# Fitting a nanobody to the sheet of ribosomal protein bS6

How does a binder cover a surface on which greasy and charged side chains lie side by side? Burying the first kind is favorable, while burying the second costs energy unless a polar partner replaces the lost water. This site on small ribosomal subunit protein bS6, built mostly from β-strands, poses that problem.

Target sequence: MRKYEMMVIIDPELKEEEIKNNIEKLKGIINKNEKGKIESIDEWGKRELAYEIKRKREGYYVIYYFESEPEILEDLKKELRLNKSFLRGLIVRR

Starting nanobody: EVQLVESGGGVVQPGGSLRLSCAASGFTFNIITMYWYRQAAGIERELIASIGMRGNTTYVDSVKGRFTISRDNSENTMYLQMNSLRAEDTGLYYCAAFVLSADDSDGLYWGQGTLVTVSS

Predicted complex (target, then binder):
């Protein structure tokens, strides 16, 4: 397994329960079939940035620190692309 | 293109101190997380400390209490204050940054490294 950091920005106008559900959905993908393991999750919460992302200057930020097999990254990227609740999602290898 | 430049490396005796700097420049960007890595001879590069844009920090156990990471967002500069240096701290120190760019050139960027030698 390789170590990764994932930053996601969730639509800040969603209800708290919806934000939580989206956080849990990504956790479920990482843990799928024991091919990944969460090290920690840092919920930064609503943040304002100096420039716009998708015409918003605010988002709900969550950072995932995890290990996984490469195939998990494909599942994460697919979810980030298809689920409109995520304004941005980026994964880097540590 | 985002560029990272380390400085502050040098030769120091055991028990001494050094302060490393990493300056980021380039296109319009937000730095999500900055990192210090080190690479000793014959060993893979290892993460030793990180600092997020809200100031949250992490350290590996071998440096905890001796090294302090900090960042100055107004100058896009990160620092590593290294105290109580030991021979095993000898190595090439790299900075890296997880960058969110307005022109979609997001990713992890690396510096060239600065050498730290701790010798008696």
């Amino acid at each position: 397994m390789r170590k990764y950091e994932m930053m996601v920005i969730i639509d800040p106008e969603l209800k708290e329960e919806e934000i939580k559900n989206n956080i849990e959905k990504l956790k479920g993908i990482i843990n799928k079939n024991e091919k990944g393991k969460i090290e920690s999750i840092d919920e930064w919460g609503k943040r304002e940035l100096a420039y716009e992302i998708k015409r918003k200057r605010e988002g709900y930020y969550v950072i995932y620190y995890f290990e996984s097999e490469p195939e998990i990254l494909e599942d994460l990227k697919k979810e980030l692309r298809l689920n409109k609740s995520f304004l941005r999602g980026l994964i880097v290898r540590r | 293109e985002v560029q990272l430049v380390e400085s502050g490396g040098g030769v120091v005796q055991p028990g001494g101190s050094l302060r490393l700097s990493c300056a980021a420049s380039g296109f319009t960007f937000n730095i999500i997380t900055m990192y210090w890595y080190r690479q000793a001879a014959g060993i893979e590069r290892e993460l030793i400390a990180s600092i997020g844009m809200r100031g949250n920090t992490t350290y590996v156990d071998s440096v905890k209490g001796r090294f302090t990471i900090s960042r100055d967002n107004s100058e896009n500069t990160m620092y590593l204050q290294m105290n109580s240096l030991r021979a095993e701290d000898t190595g090439l120190y790299y900075c890296a940054a997880f960058v969110l760019s307005a022109d979609d050139s997001d990713g992890l960027y690396w510096g060239q490294g600065t050498l730290v030698t701790v010798s008696s």

Numbering runs sequentially along each chain, not by an antibody scheme. All structures and binding effects here are computed, not measured.

At the start, binder T33 and Y35 in CDR1 hydrogen-bond to target E5. Binder I32, M53 and R54 gather around target W44, while binder F98 covers target E5, M7, L90 and V92. Salt bridges join binder R54 to target D42, and binder D104 and D106 to target R88. Each trial swaps binder residues in the baseline, the best design so far, and is compared with it.

## 1. D106W

The predicted effect of D106W is weaker binding. In CDR3, D106 pairs with target R88 and rests against target L90. Tryptophan adds bulk and removes the charge needed for that bridge. Either may matter, but the variant cannot be placed reliably on the target. The baseline stays.

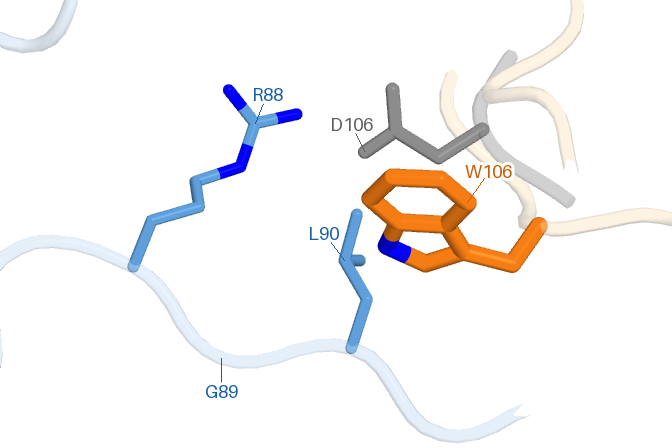
D106W laid onto the earlier pose, with the old side chain gray, the new one orange and target R88, G89 and L90 blue. Each close-up shows one of several predicted models, with close polar atoms joined by dashes; the discussion ignores those that don't recur across predictions.

## 2. T28S, T33Y and N56Y

The computed binding outlook for T28S, T33Y and N56Y is negative. In the baseline, T28 meets target Y51, T33 bonds to target E5, and N56 in CDR2 grazes target D42 and Y65. Two new rings may crowd this area, although no dependable pose shows it. None is kept.

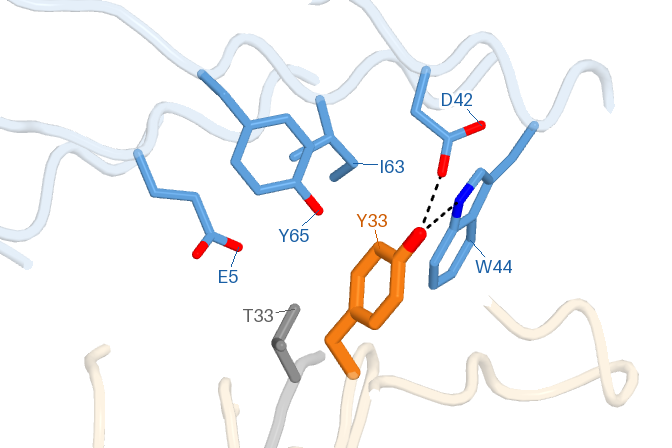
T33Y with target E5, D42, W44, I63 and Y65.

## 3. Y35W and N56W

With Y35W and N56W in place, the nanobody is predicted to bind more loosely. Binder position 35 loses the hydroxyl that suits target E5, and position 56 grows considerably. The new geometry is uncertain, so neither swap can be blamed alone. Both are dropped.

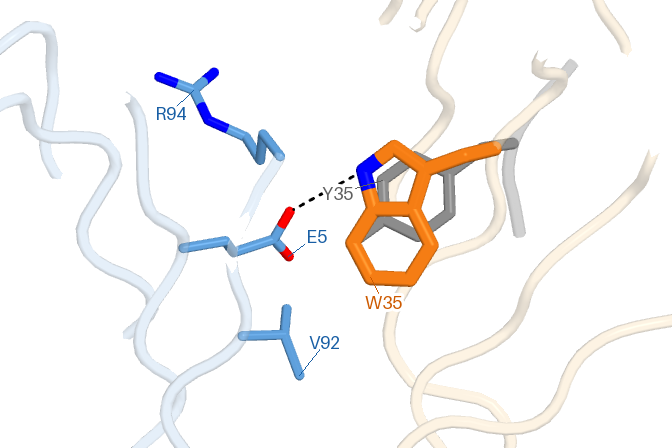
Y35W with target E5, V92 and R94.

## 4. F29T, T33P and S101Y

The variant with F29T, T33P and S101Y is expected to bind more loosely than the baseline. Binder F29 has no lasting target contact, and S101 only brushes target Y51. Proline cannot replace the hydrogen bond from T33 to target E5, making it a suspect, but three swaps and an unresolved pose leave the cause open. The baseline stands.

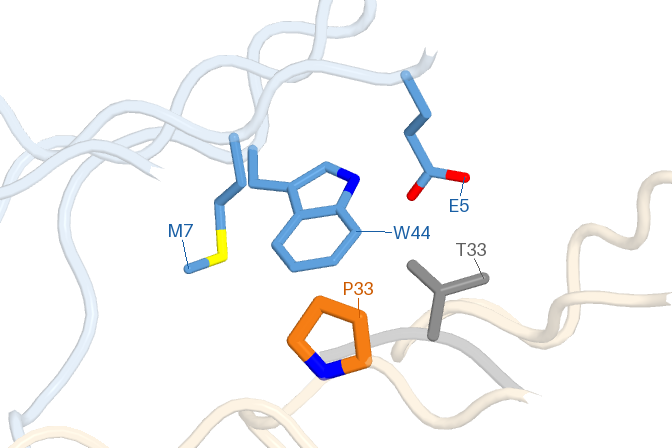
T33P with target E5, M7 and W44.

## 5. F29W

With F29W, the modelled grip neither tightens nor loosens. Unlike phenylalanine, the larger CDR1 ring reaches target A50 and Y51, and the backbone of binder S101 gains a hydrogen bond to target R88. Extra contacts need not bring a net benefit, and the swap is set aside.

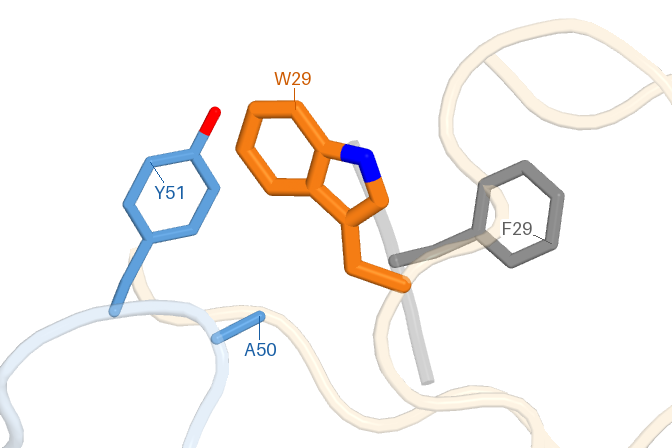
F29W with target A50 and Y51, the old binder laid onto the new pose.

## 6. N30I

The predicted effect of N30I is stronger binding. Binder N30 skims target L49, and I30 just as lightly skims target A50. Elsewhere, framework Y37 comes against target R94. A nonpolar side chain may suit this neighborhood better, though such faint contacts explain little. N30I enters the baseline.

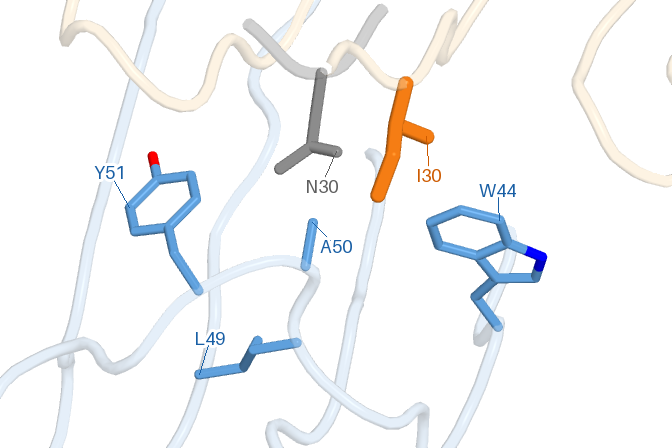
N30I with target W44, L49, A50 and Y51.

## 7. T33E, R54D and L108F

For T33E, R54D and L108F, the predicted binding outlook is strongly negative. In the baseline, T33 bonds to target E5, R54 bridges to target D42, and L108 lies against target V92. The swaps put acids where both target acids have partners, so repulsion is plausible, but there is no trustworthy pose to check. All three are discarded.

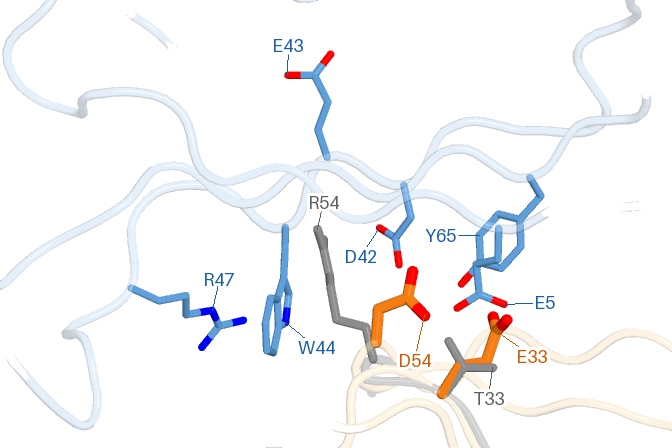
R54D and T33E laid onto the earlier pose, with target E5, D42, E43, W44, R47 and Y65.

## 8. D106M

Once D106M is made, the nanobody is expected to bind more loosely. Methionine spreads across target M7, R88, G89 and L90 but forfeits the salt bridge. Binder D104 gains a backbone hydrogen bond to target R88, while binder Y37 and L100 lose contact with target R94 and M7, respectively. The gains apparently fail to cover the losses, so D106 stays.

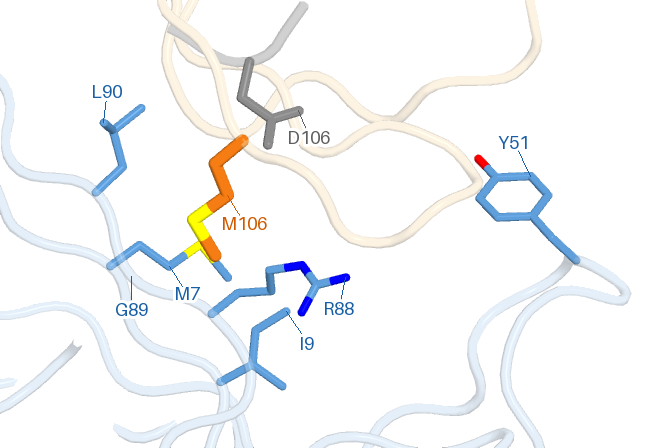
D106M with target M7, R88, G89 and L90.

## 9. F29W, I30L and D106Y

The variant with F29W, I30L and D106Y is predicted to bind far more tightly than the baseline. The pose shifts: W29 meets target E48, L49, A50 and Y61, and L30 meets target W44 and Y61. Y106 gives up the bridge to target R88, lies along target L90, I91 and V92, and hydrogen-bonds to the backbone of that isoleucine.

Tyrosine can thus cover a greasy strand while satisfying a polar group on it. Binder R54 also escapes the like charge of target R47, although binder F98 and L100 leave target M7. No single swap can take the credit, and all three carry forward.

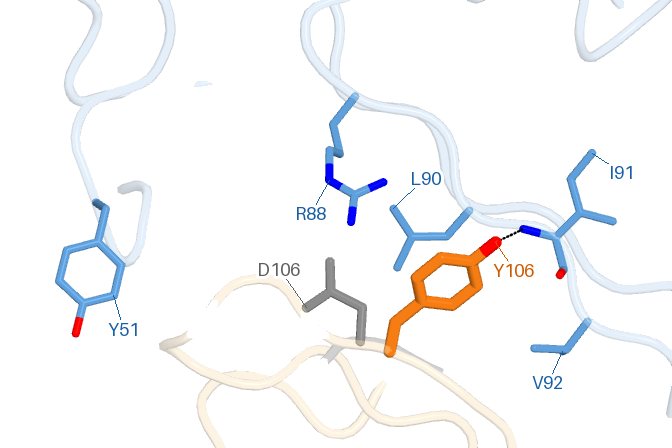
D106Y with target R88, L90, I91 and V92.

## 10. M53W and Y106V

With M53W and Y106V, the predicted grip loosens. In CDR2, W53 keeps methionine's contact with target W44 and adds target R47. The short V106 makes no sustained contact, losing both the packing and the hydrogen bond of tyrosine. That loss probably dominates, though the swaps are not separated. Neither is kept.

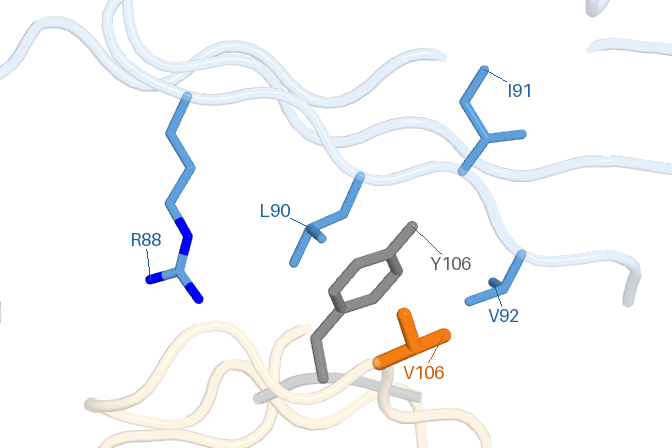
Y106V with target R88, L90, I91 and V92.

## 11. Y106F

The expected effect of Y106F is much weaker binding. Phenylalanine keeps the ring and removes only the hydroxyl, which suggests that the hydrogen bond to the backbone of target I91 matters greatly. The variant has no reliable pose, so this remains an inference. Y106 stays.

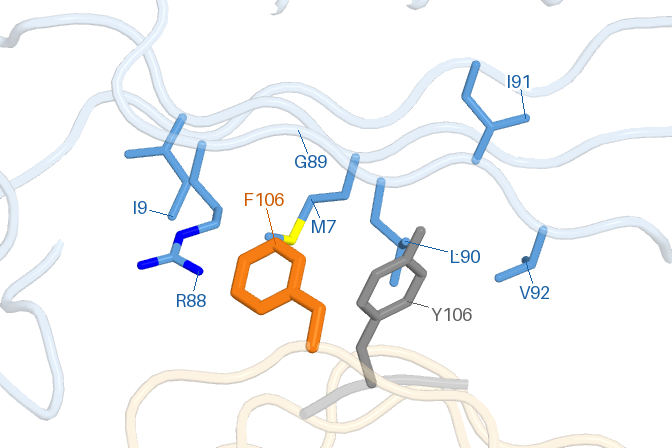
Y106F with target R88, G89, L90, I91 and V92.

## 12. Y106I

The computed binding outlook for Y106I is strongly negative. Isoleucine is nonpolar, like target L90, I91 and V92, but lacks tyrosine's reach and hydroxyl. Its placement is uncertain, yet the result suggests that hydrophobicity alone is insufficient here. The baseline is unchanged.

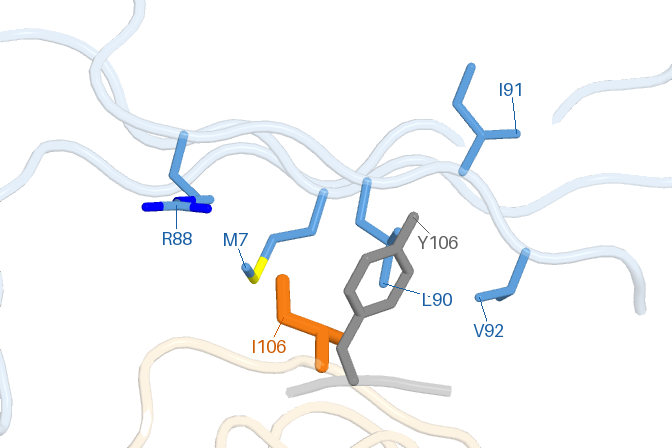
Y106I with target M7, R88, L90, I91 and V92.

## 13. R54Y and L108I

With R54Y and L108I in place, the nanobody is predicted to bind more tightly. Binder position 54 surrenders its bridge to target D42 and its hydrogen bond to the backbone of target E43. Tyrosine instead settles against target W44 and R47, where a neutral ring may suit better than another positive charge. In CDR3, I108 keeps leucine's contact with target V92.

Binder L30 and N56 gain contacts with target L49 and D42, respectively, while W29 leaves target E48, L49 and A50. Both swaps join the baseline.

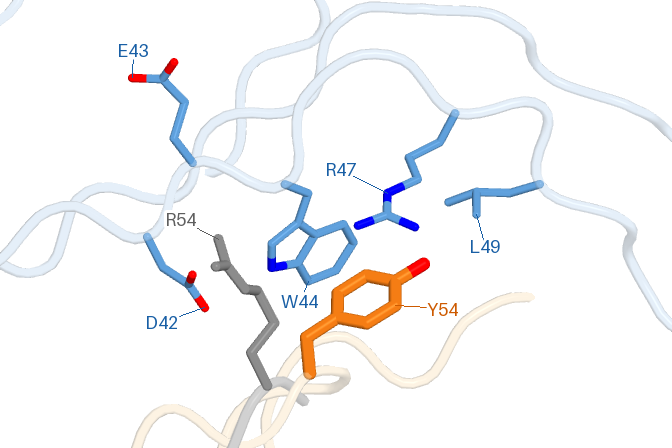
R54Y with target D42, E43, W44, R47 and L49.

## 14. T28I, Y54R and F98L

The variant with T28I, Y54R and F98L is expected to bind far more loosely than the baseline. Binder T28 only grazes target Y51, E52 and I53, but the other swaps remove rings from the interface: Y54 from target W44 and R47, and F98 from target E5, L90 and V92. Those losses may add up, though no firm pose emerges. The baseline holds.

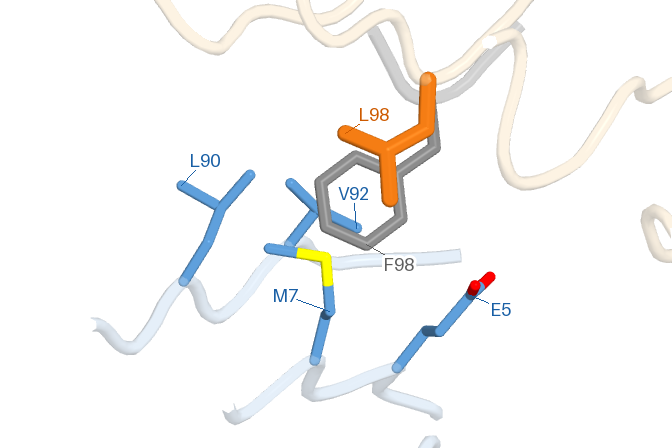
F98L with target E5, M7, L90 and V92.

## 15. Y54P

With Y54P, the modelled grip loosens. Proline still touches target W44 and R47, but offers less surface and constrains the backbone. Binder N56 and D104 gain hydrogen bonds to target D42 and Y51, while L30 loses target L49, and Y35 and Y37 lose target R94. The cost may therefore extend beyond the swapped position. Y54 stays.

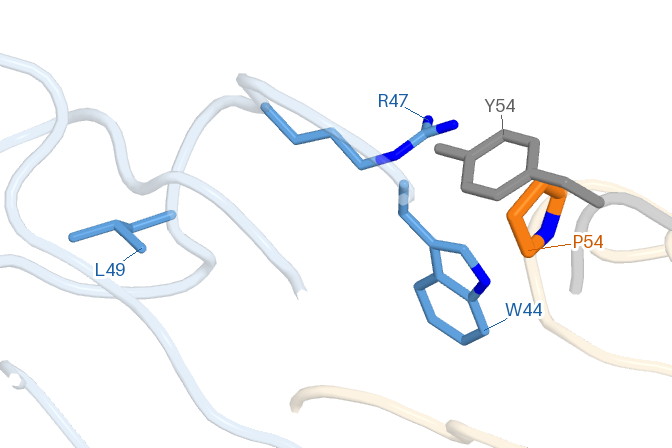
Y54P with target W44, R47 and L49.

## 16. I108L

I108L is predicted to make binding neither stronger nor weaker. Isoleucine sits against target V92, whereas leucine only brushes target V92 and R93. Because this reverses one swap from trial 13 at no clear cost, R54Y probably supplies that trial's gain. The baseline keeps I108.

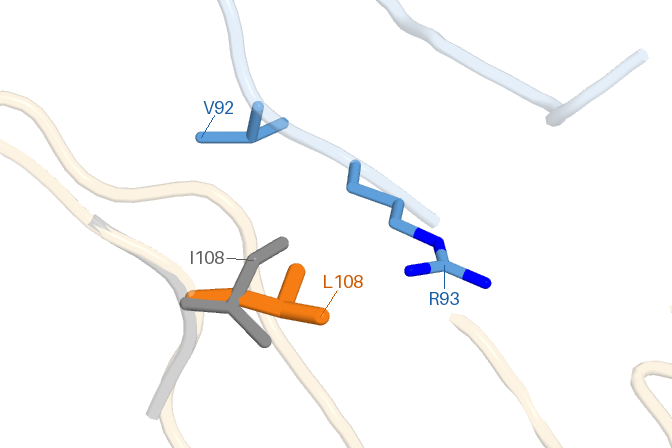
I108L with target V92 and R93.

## 17. T28I and Y106D

The computed binding outlook for T28I with Y106D is negative. I28 loses threonine's faint contacts. D106 restores the bridge to target R88 and still meets target L90, but gives up target I91 and V92. Other contacts rearrange, with binder T33 bonding to target Y65 and L30 leaving target M7 and L49. The bridge seems a poor trade for tyrosine, although T28I may contribute. Neither swap is kept.

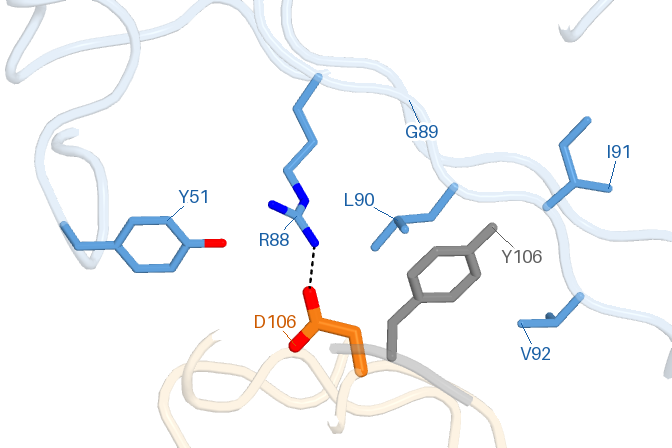
Y106D with target R88, G89, L90, I91 and V92.

## What the target wants

The best design is that of trial 13, which carries F29W, N30L, R54Y, D106Y and L108I. It is predicted to bind far better than the start, and its interface is modelled with confidence.

Final nanobody: EVQLVESGGGVVQPGGSLRLSCAASGFTWLIITMYWYRQAAGIERELIASIGMYGNTTYVDSVKGRFTISRDNSENTMYLQMNSLRAEDTGLYYCAAFVLSADDSYGIYWGQGTLVTVSS

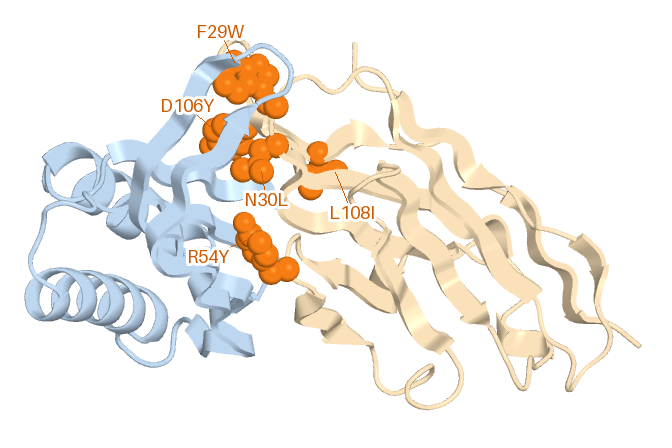
The whole final complex, with the target pale blue, the binder pale orange and side chains that differ from the start as orange spheres.

The predictions most clearly favor tyrosine at binder position 106, where it covers target L90, I91 and V92 and bonds to the strand's backbone. They also favor tyrosine at 54, against target W44 and R47, and an aliphatic residue at 30. Position 108 accepts leucine or isoleucine, and W29 shows no benefit on its own.

The favored design retains hydroxyls at binder positions 33 and 35 for target E5, nonpolar I32 and M53 for target W44, aromatic F98 for target L90 and V92, and acidic D104 for target R57 and R88. None of these binder positions is tested alone, so their individual importance is less certain.

The predictions argue against stripping the ring or hydroxyl from position 106, or putting proline at 54. More tentatively, they disfavor acids facing target E5 and D42, and bulkier residues at binder positions 33, 35 and 56. They favor covering the sheet's nonpolar surface while keeping partners for its polar groups.